Mutating an antibody Fv against an ATP synthase delta/epsilon subunit domain

The target is the ATP synthase F1 complex delta/epsilon subunit N-terminal domain-containing protein from the Microgenomates group: MDTLQVRIVSPKGEVFKGEATAVSSRNSVGNFDILPQHANFVTLVRSEKIVVRLISGKAVEFKYDLAIVHAGLGKVDIYTDVPEEMTAK

The starting antibody Fv is: VH: QVQLQQSGAELVRPGASVTLSCKASGYSITDLIMHWVKQTPVHGLEWIGTIIPKIGITAYNQKFKGKAILTAGKSSSTAYMELRSLTSEDSAVYYCTGIFGDSEYWGQGTLVTVSA VL: DVVMTQTPLSLPVSLGDQASISCRSSQSLVDSNGNIELHWYLQKPGQSPNLLIYKVSNRYSGVPDRFSGSGSGTDFTLKISRVEAEDLGVYFCSQARKMPLTFGGGTKLEIK

Predicted structure:
């Protein structure tokens, strides 16, 4: 069974680490799902739920004012608590 | 078995700059959250800042902004801390740490002595 | 900044004694996910700090079960059920709830 290694990472430390079958959220373009065979990409998620579907079938939800979602090579790294200078637009 | 190997002790003059290194083996530093910590008898342990090398995120303790600059070489698997405009107050042992999951690794420390 | 206050500053013991170290934070350490970002370290002479207990009560890999952590909110305790010579050194609590990350001032566990 193909899986994703999911990490939620902050300058304060690692918030979450787990094995998942999917990560789902919403960006400025719309809803998205990250599956083990997906292409590499990076996106911003602002104040939207990030749903991590564990290999157990259980879903765990996270929500941040800003998260950087980096997907690739069977991994999903989600960066939170990003310093203000990195979040300026 | 991750190891963080820090560069050797430094004896430097006031006003100079020094760059300390922290090399990761067993992991690429792109998998780590890396903190730098200062230790003195007077102030104890102080967090200087954090680098997340994979995407280049840095965060600094405001006390050390302008004093310390954190960088990383991904290909060399090495994190760096530059300390600028050294004074006697910068004399300390400096540690790097690395975090992955529930695992936390500490380097052995680098003694910096600032002496006229 | 979150201020971490440890008591006592020095804790003289005999080998085999129970030991208890207190850590108080100036703010709650509970994050939005319900994790409590309070950690304990031991620094033995001549060594770097080593993680002992993370998130209040979880023993780090290789830490003997005579070490236990407890507490909630702002008040936390590290206990050693039977002190051994290898347990001597300086204990620090730390918080990772808010930046800047901060440490307690340390508690030196030493022989009477």

The site includes the target loop from S10 to E14, strand residues such as V9, H70 and Y79, and the stretch from D81 to K89. Numbering is sequential along each chain, and antibody residues are marked heavy or light. Every structure and effect on binding here is a computed prediction, not a measurement. Each candidate is built on, and compared with, the best design so far, called the reference.

1. Light L101 rests against target K12. Is the light L101R candidate a stronger or weaker binder than the starting reference? It is predicted to be much weaker and is dropped. No reliable pose emerges, but an arginine here would plausibly repel the lysine.

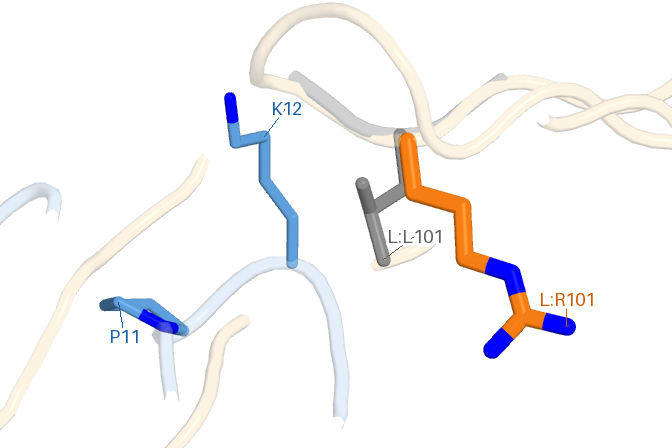
Light L101R is overlaid on the earlier pose near target P11 and K12, with the old side chain gray, the new one orange and target residues blue. These views use one predicted model apiece and draw its polar contacts as dashes; a bond that most other predictions lack is treated as absent in the text.

2. Light E37 has no stable target contact, light A96 grazes target K12, and light M99 lies against target P11 and K12. Would light E37Q, A96Y and M99F together disrupt binding? No, predicted binding improves greatly, and this becomes the reference. Light Y96 covers target P11 and K12, light F99 meets target P11, V82 and P83, and light Q37 brushes target S10 and K12. The pose shifts: heavy H35 replaces heavy T50 in hydrogen bonding to the target P11 backbone, and heavy T50 and I52 reach target M86. Aromatic rings suit proline's nonpolar face and probably help, though this candidate cannot separate the three mutations.

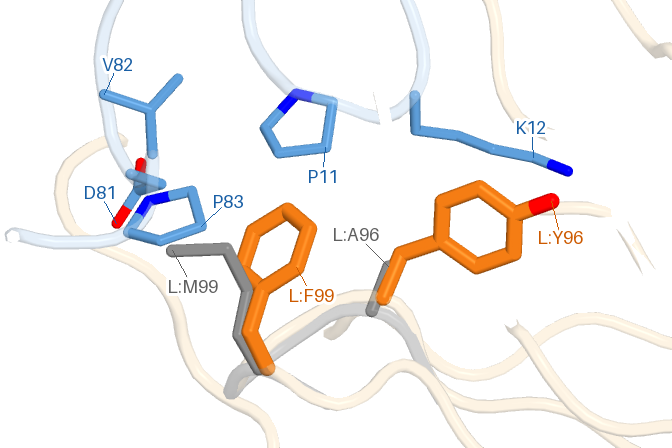
Light M99F and A96Y appear with target P11, K12, D81, V82 and P83, with the old binder overlaid on the new pose.

3. Heavy I55 touches target V42 and H70, heavy A59 touches target P83, E85 and M86, and light H39 touches target K12. Does binding rise after heavy I55V, heavy A59P and light H39S? No, it is predicted to fall sharply, and the reference stands. Without a dependable pose the cause is uncertain. The shorter side chains may leave gaps, or proline may distort the backbone.

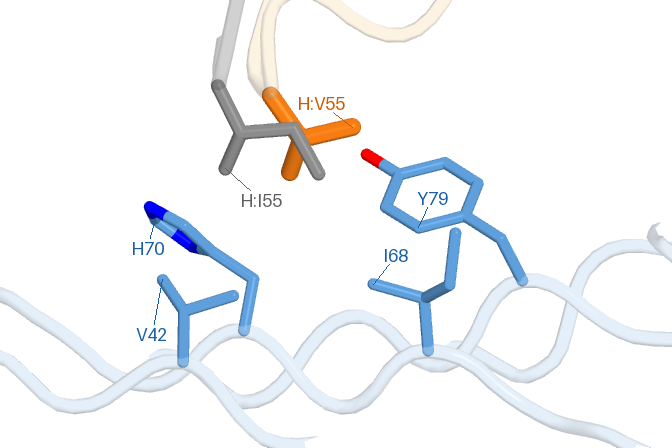
Heavy I55V is shown with target V42, I68, H70 and Y79.

4. Heavy I33 sits against target V9. Does heavy I33H hurt or help binding? It hurts badly in the prediction. Histidine touches target V9, S10, P11 and Y79 and hydrogen bonds to the S10 backbone, but the backbone hydrogen bonds linking heavy D31 to target R7 and heavy Y60 to target E85 disappear. A polar ring may fit this nonpolar spot poorly, even while touching more of it.

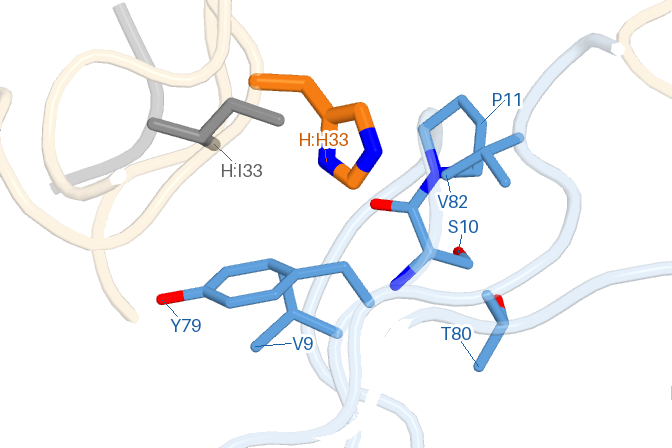
Heavy I33H is shown among target V9, S10, P11 and Y79.

5. Light D31 presses against target D81, an acid beside an acid. Does binding get worse or better with light D31Y? Much worse, the prediction says. Tyrosine still touches target D81, but neighboring light S32 loses its backbone hydrogen bond with that residue and its contact with target Y64. The bulky ring probably unsettles the loop, outweighing any relief of repulsion.

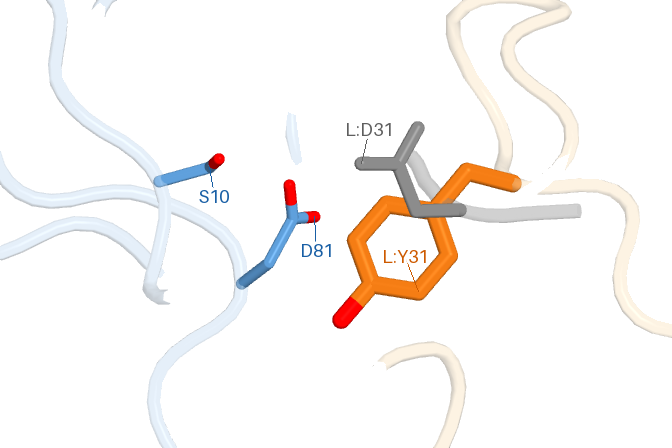
Light D31Y is shown beside target S10 and D81.

6. Heavy I55 contacts target V42 and H70, heavy G101 shares a backbone hydrogen bond with target E14, and light H39 contacts target K12. Do heavy I55H, heavy G101Y and light H39Q make a stronger or weaker binder than the reference? The expected binding is far weaker. No trustworthy pose results, so contacts cannot show which mutation is responsible.

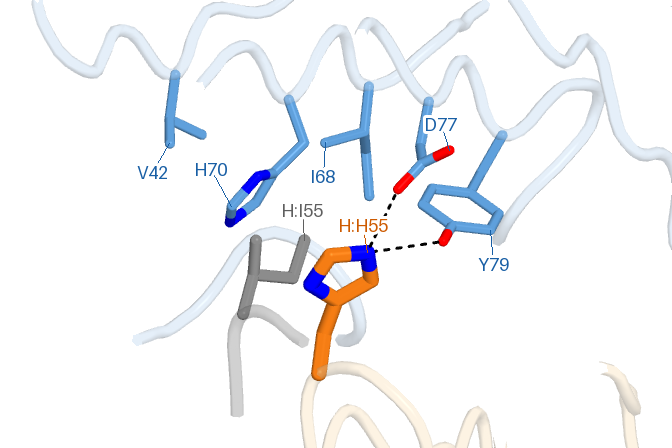
Heavy I55H is shown with target V42, I68, H70, D77 and Y79.

7. Heavy S103, in CDR-H3, makes no lasting contact with the target. Would heavy S103D disrupt binding? No, it enhances predicted binding and joins the reference. The aspartate makes no lasting contact either, while heavy A59 lets go of target E85 and heavy I99 of target G13. The contacts do not explain the gain, though longer-range attraction to target K12 is conceivable.

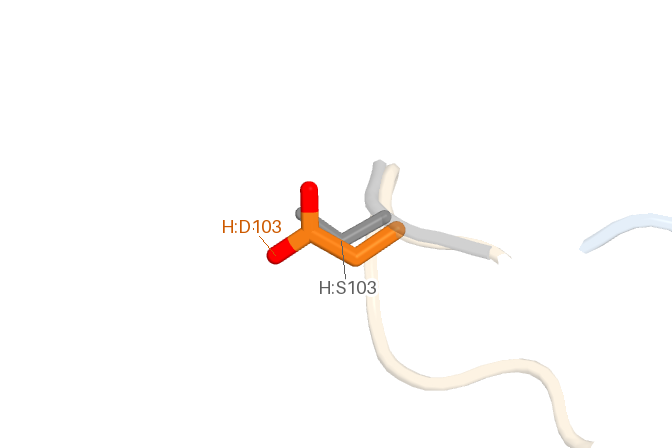
Heavy S103D is shown with no target residue close enough to draw.

8. Light Y96 lies against target P11 and K12. Does binding rise after light Y96W? No, computed binding falls, so tyrosine stays. Tryptophan touches the same residues, and heavy A59 regains target E85, leaving the loss unexplained by contacts. The larger ring may fit less closely.

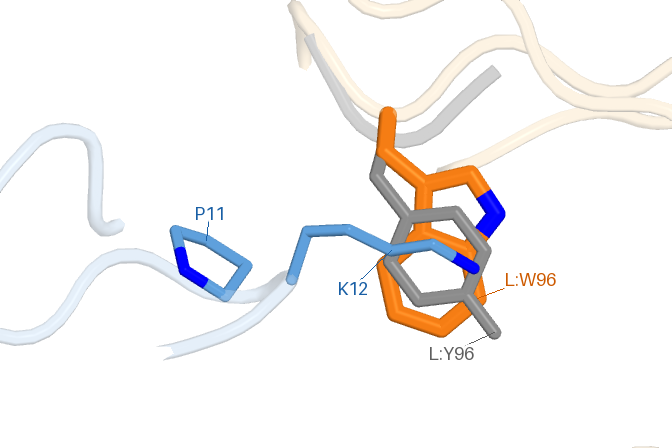
Light Y96W is shown against target P11 and K12.

9. Light F99 spans target P11, V82 and P83. Does light F99A hurt or help? It severely hurts modelled binding. Alanine reaches only target P83, and although heavy W47 now touches that proline too, heavy Y60 and K65 lose their hydrogen bond and salt bridge to target E85. The phenyl ring apparently fills a hydrophobic patch joining two target segments and steadies nearby contacts.

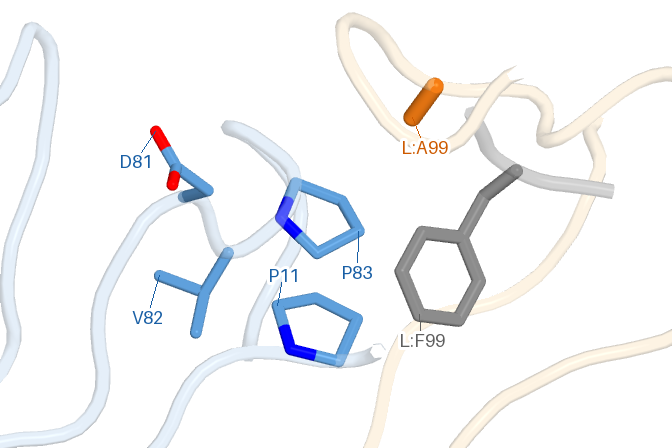
Light F99A is shown with target P11, D81, V82 and P83.

10. Light Y96 still covers target P11 and K12. Does binding get worse or better with light Y96M? It is predicted to get worse. Methionine keeps both partners, as tryptophan does, so contacts again give no explanation. Tyrosine's particular shape or its hydroxyl may offer something that neither a flexible chain nor a larger ring supplies.

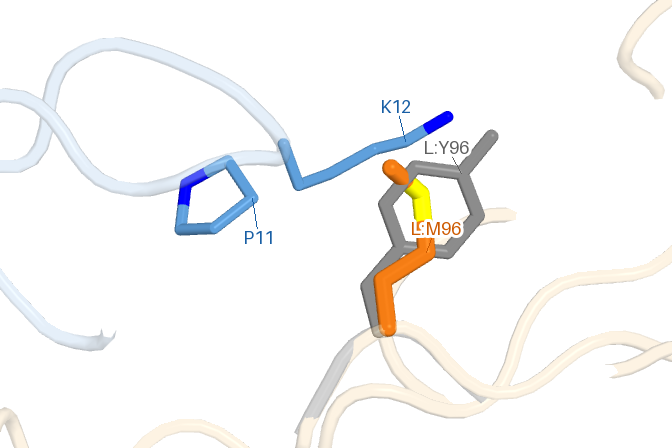
Light Y96M is shown against target P11 and K12.

11. Heavy I99 touches target K12, heavy G101 bonds to the target E14 backbone, and light R97 forms a salt bridge with target D81. Is the candidate with heavy I99T, heavy G101T and light R97Q stronger or weaker than the reference? Its computed binding is much weaker. The threonines touch target K12 and E14 respectively, but the backbone bond is gone, and the glutamine has no steady partner. Losing both polar links is a likely cause, though no single mutation can be blamed.

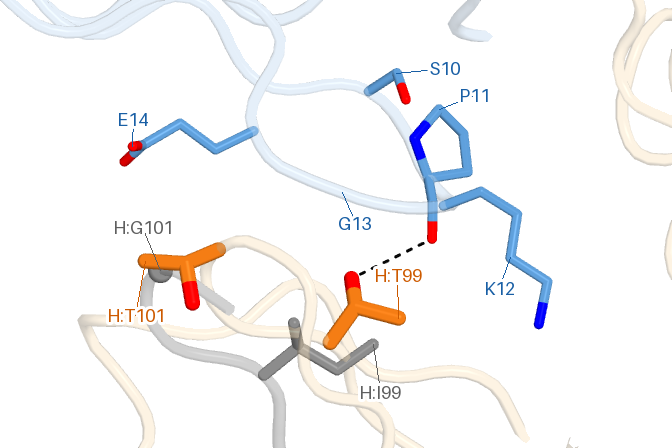
Heavy I99T and G101T are shown along target S10 through E14.

12. Heavy G101 pairs with target E14, backbone to backbone. Would heavy G101F alone disrupt binding? Yes, predicted binding declines. The hydrogen bond survives and the ring adds contacts with target R7, E14 and K17, so no lost contact accounts for it. Glycine may allow a loop shape that larger residues strain, which would fit the losses in the candidates carrying tyrosine or threonine here.

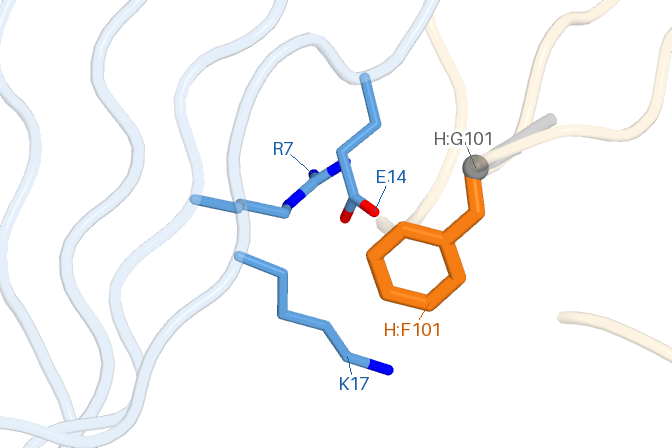
Heavy G101F is shown with target R7, E14 and K17.

13. Heavy I52 nestles against target Y79 and M86. Does binding rise after heavy I52R? No, it drops steeply in the prediction. Arginine keeps target Y79 and hydrogen bonds to the target T80 backbone, but the pose moves, and both this position and heavy T50 lose target M86. A long, charged side chain probably cannot fit this hydrophobic cluster.

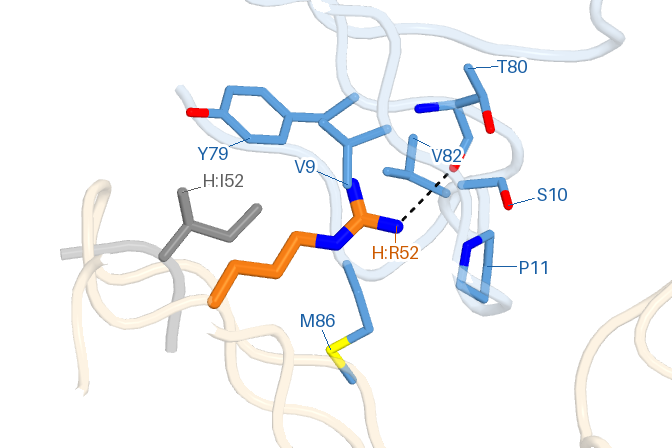
Heavy I52R is shown near target Y79, T80, V82 and M86.

14. Heavy I57, also in CDR-H2, leans on target M86. Does heavy I57R hurt or help? It helps predicted binding, and this candidate becomes the reference. Arginine retains target M86, reaches target A88 and hydrogen bonds to the backbone of target M86 and T87, while heavy A59 regains target E85. Its aliphatic stem likely stands in for isoleucine, while its charged tip suits the carbonyls at the end of the short target helix.

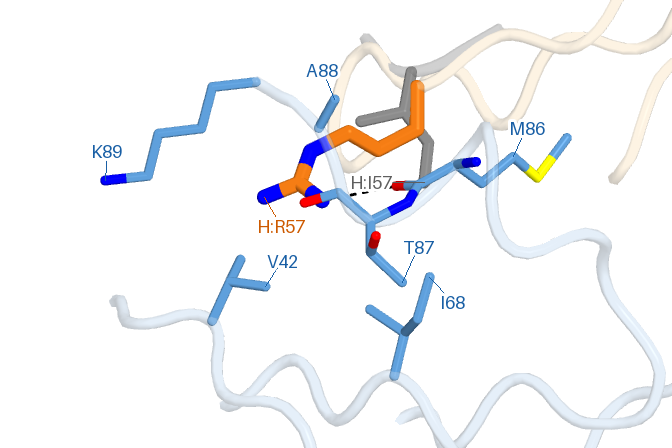
Heavy I57R is shown near target M86, T87, A88 and K89.

15. Heavy K54 forms a salt bridge with target D77, touches target H70 and lies near the similarly charged target R7. Does binding get worse or better with heavy K54N? Most likely neither: the prediction is about level, and the reference stays. Asparagine hydrogen bonds to target H70, D77 and Y79, and heavy D31 gains a salt bridge to target K75. These gains, with less repulsion, seem to offset the lost bridge.

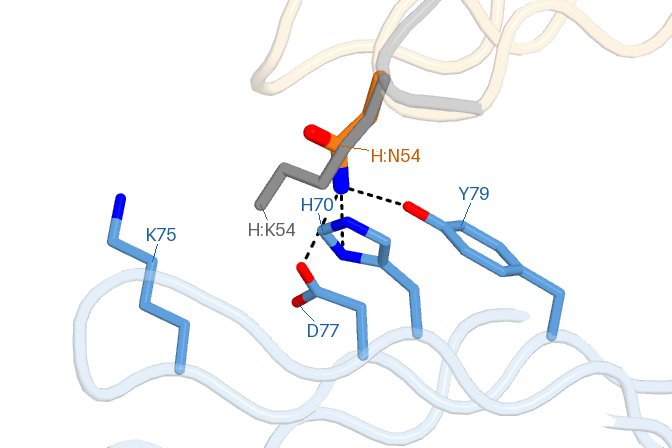
Heavy K54N is shown with target H70, K75, D77 and Y79.

The best design is candidate 14, predicted to bind far better than the start. It carries light E37Q, A96Y and M99F with heavy S103D and I57R: VH: QVQLQQSGAELVRPGASVTLSCKASGYSITDLIMHWVKQTPVHGLEWIGTIIPKIGRTAYNQKFKGKAILTAGKSSSTAYMELRSLTSEDSAVYYCTGIFGDDEYWGQGTLVTVSA VL: DVVMTQTPLSLPVSLGDQASISCRSSQSLVDSNGNIQLHWYLQKPGQSPNLLIYKVSNRYSGVPDRFSGSGSGTDFTLKISRVEAEDLGVYFCSQYRKFPLTFGGGTKLEIK

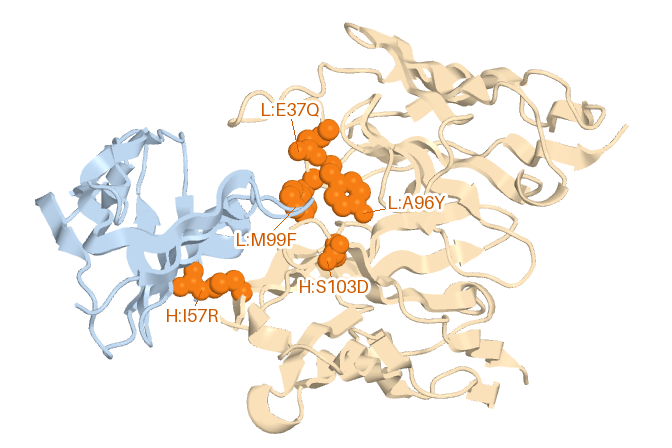
The final complex shows the target in pale blue and the binder in pale orange, with side chains that differ from the start as orange spheres.

The predictions favor a binder that surrounds target P11 and K12. Light F99 bridges target P11, V82 and P83, and tyrosine is preferred to tryptophan or methionine at light 96. Heavy H35 bonds to the target P11 backbone, while heavy E104 and light Y41 give target K12 polar partners. Isoleucines at heavy 33 and 52 suit the hydrophobic surface of target V9, Y79 and M86. Arginine is favored at heavy 57, where it reaches the target helix backbone, and aspartate at heavy 103 despite having no steady contact. Heavy 54 accepts lysine or asparagine.

The predictions disfavor arginine at light 101 or heavy 52, histidine at heavy 33, tyrosine at light 31, alanine at light 99 and added bulk at heavy G101. At these positions, keeping the existing fit appears to matter more than adding a contact or removing an apparent charge clash.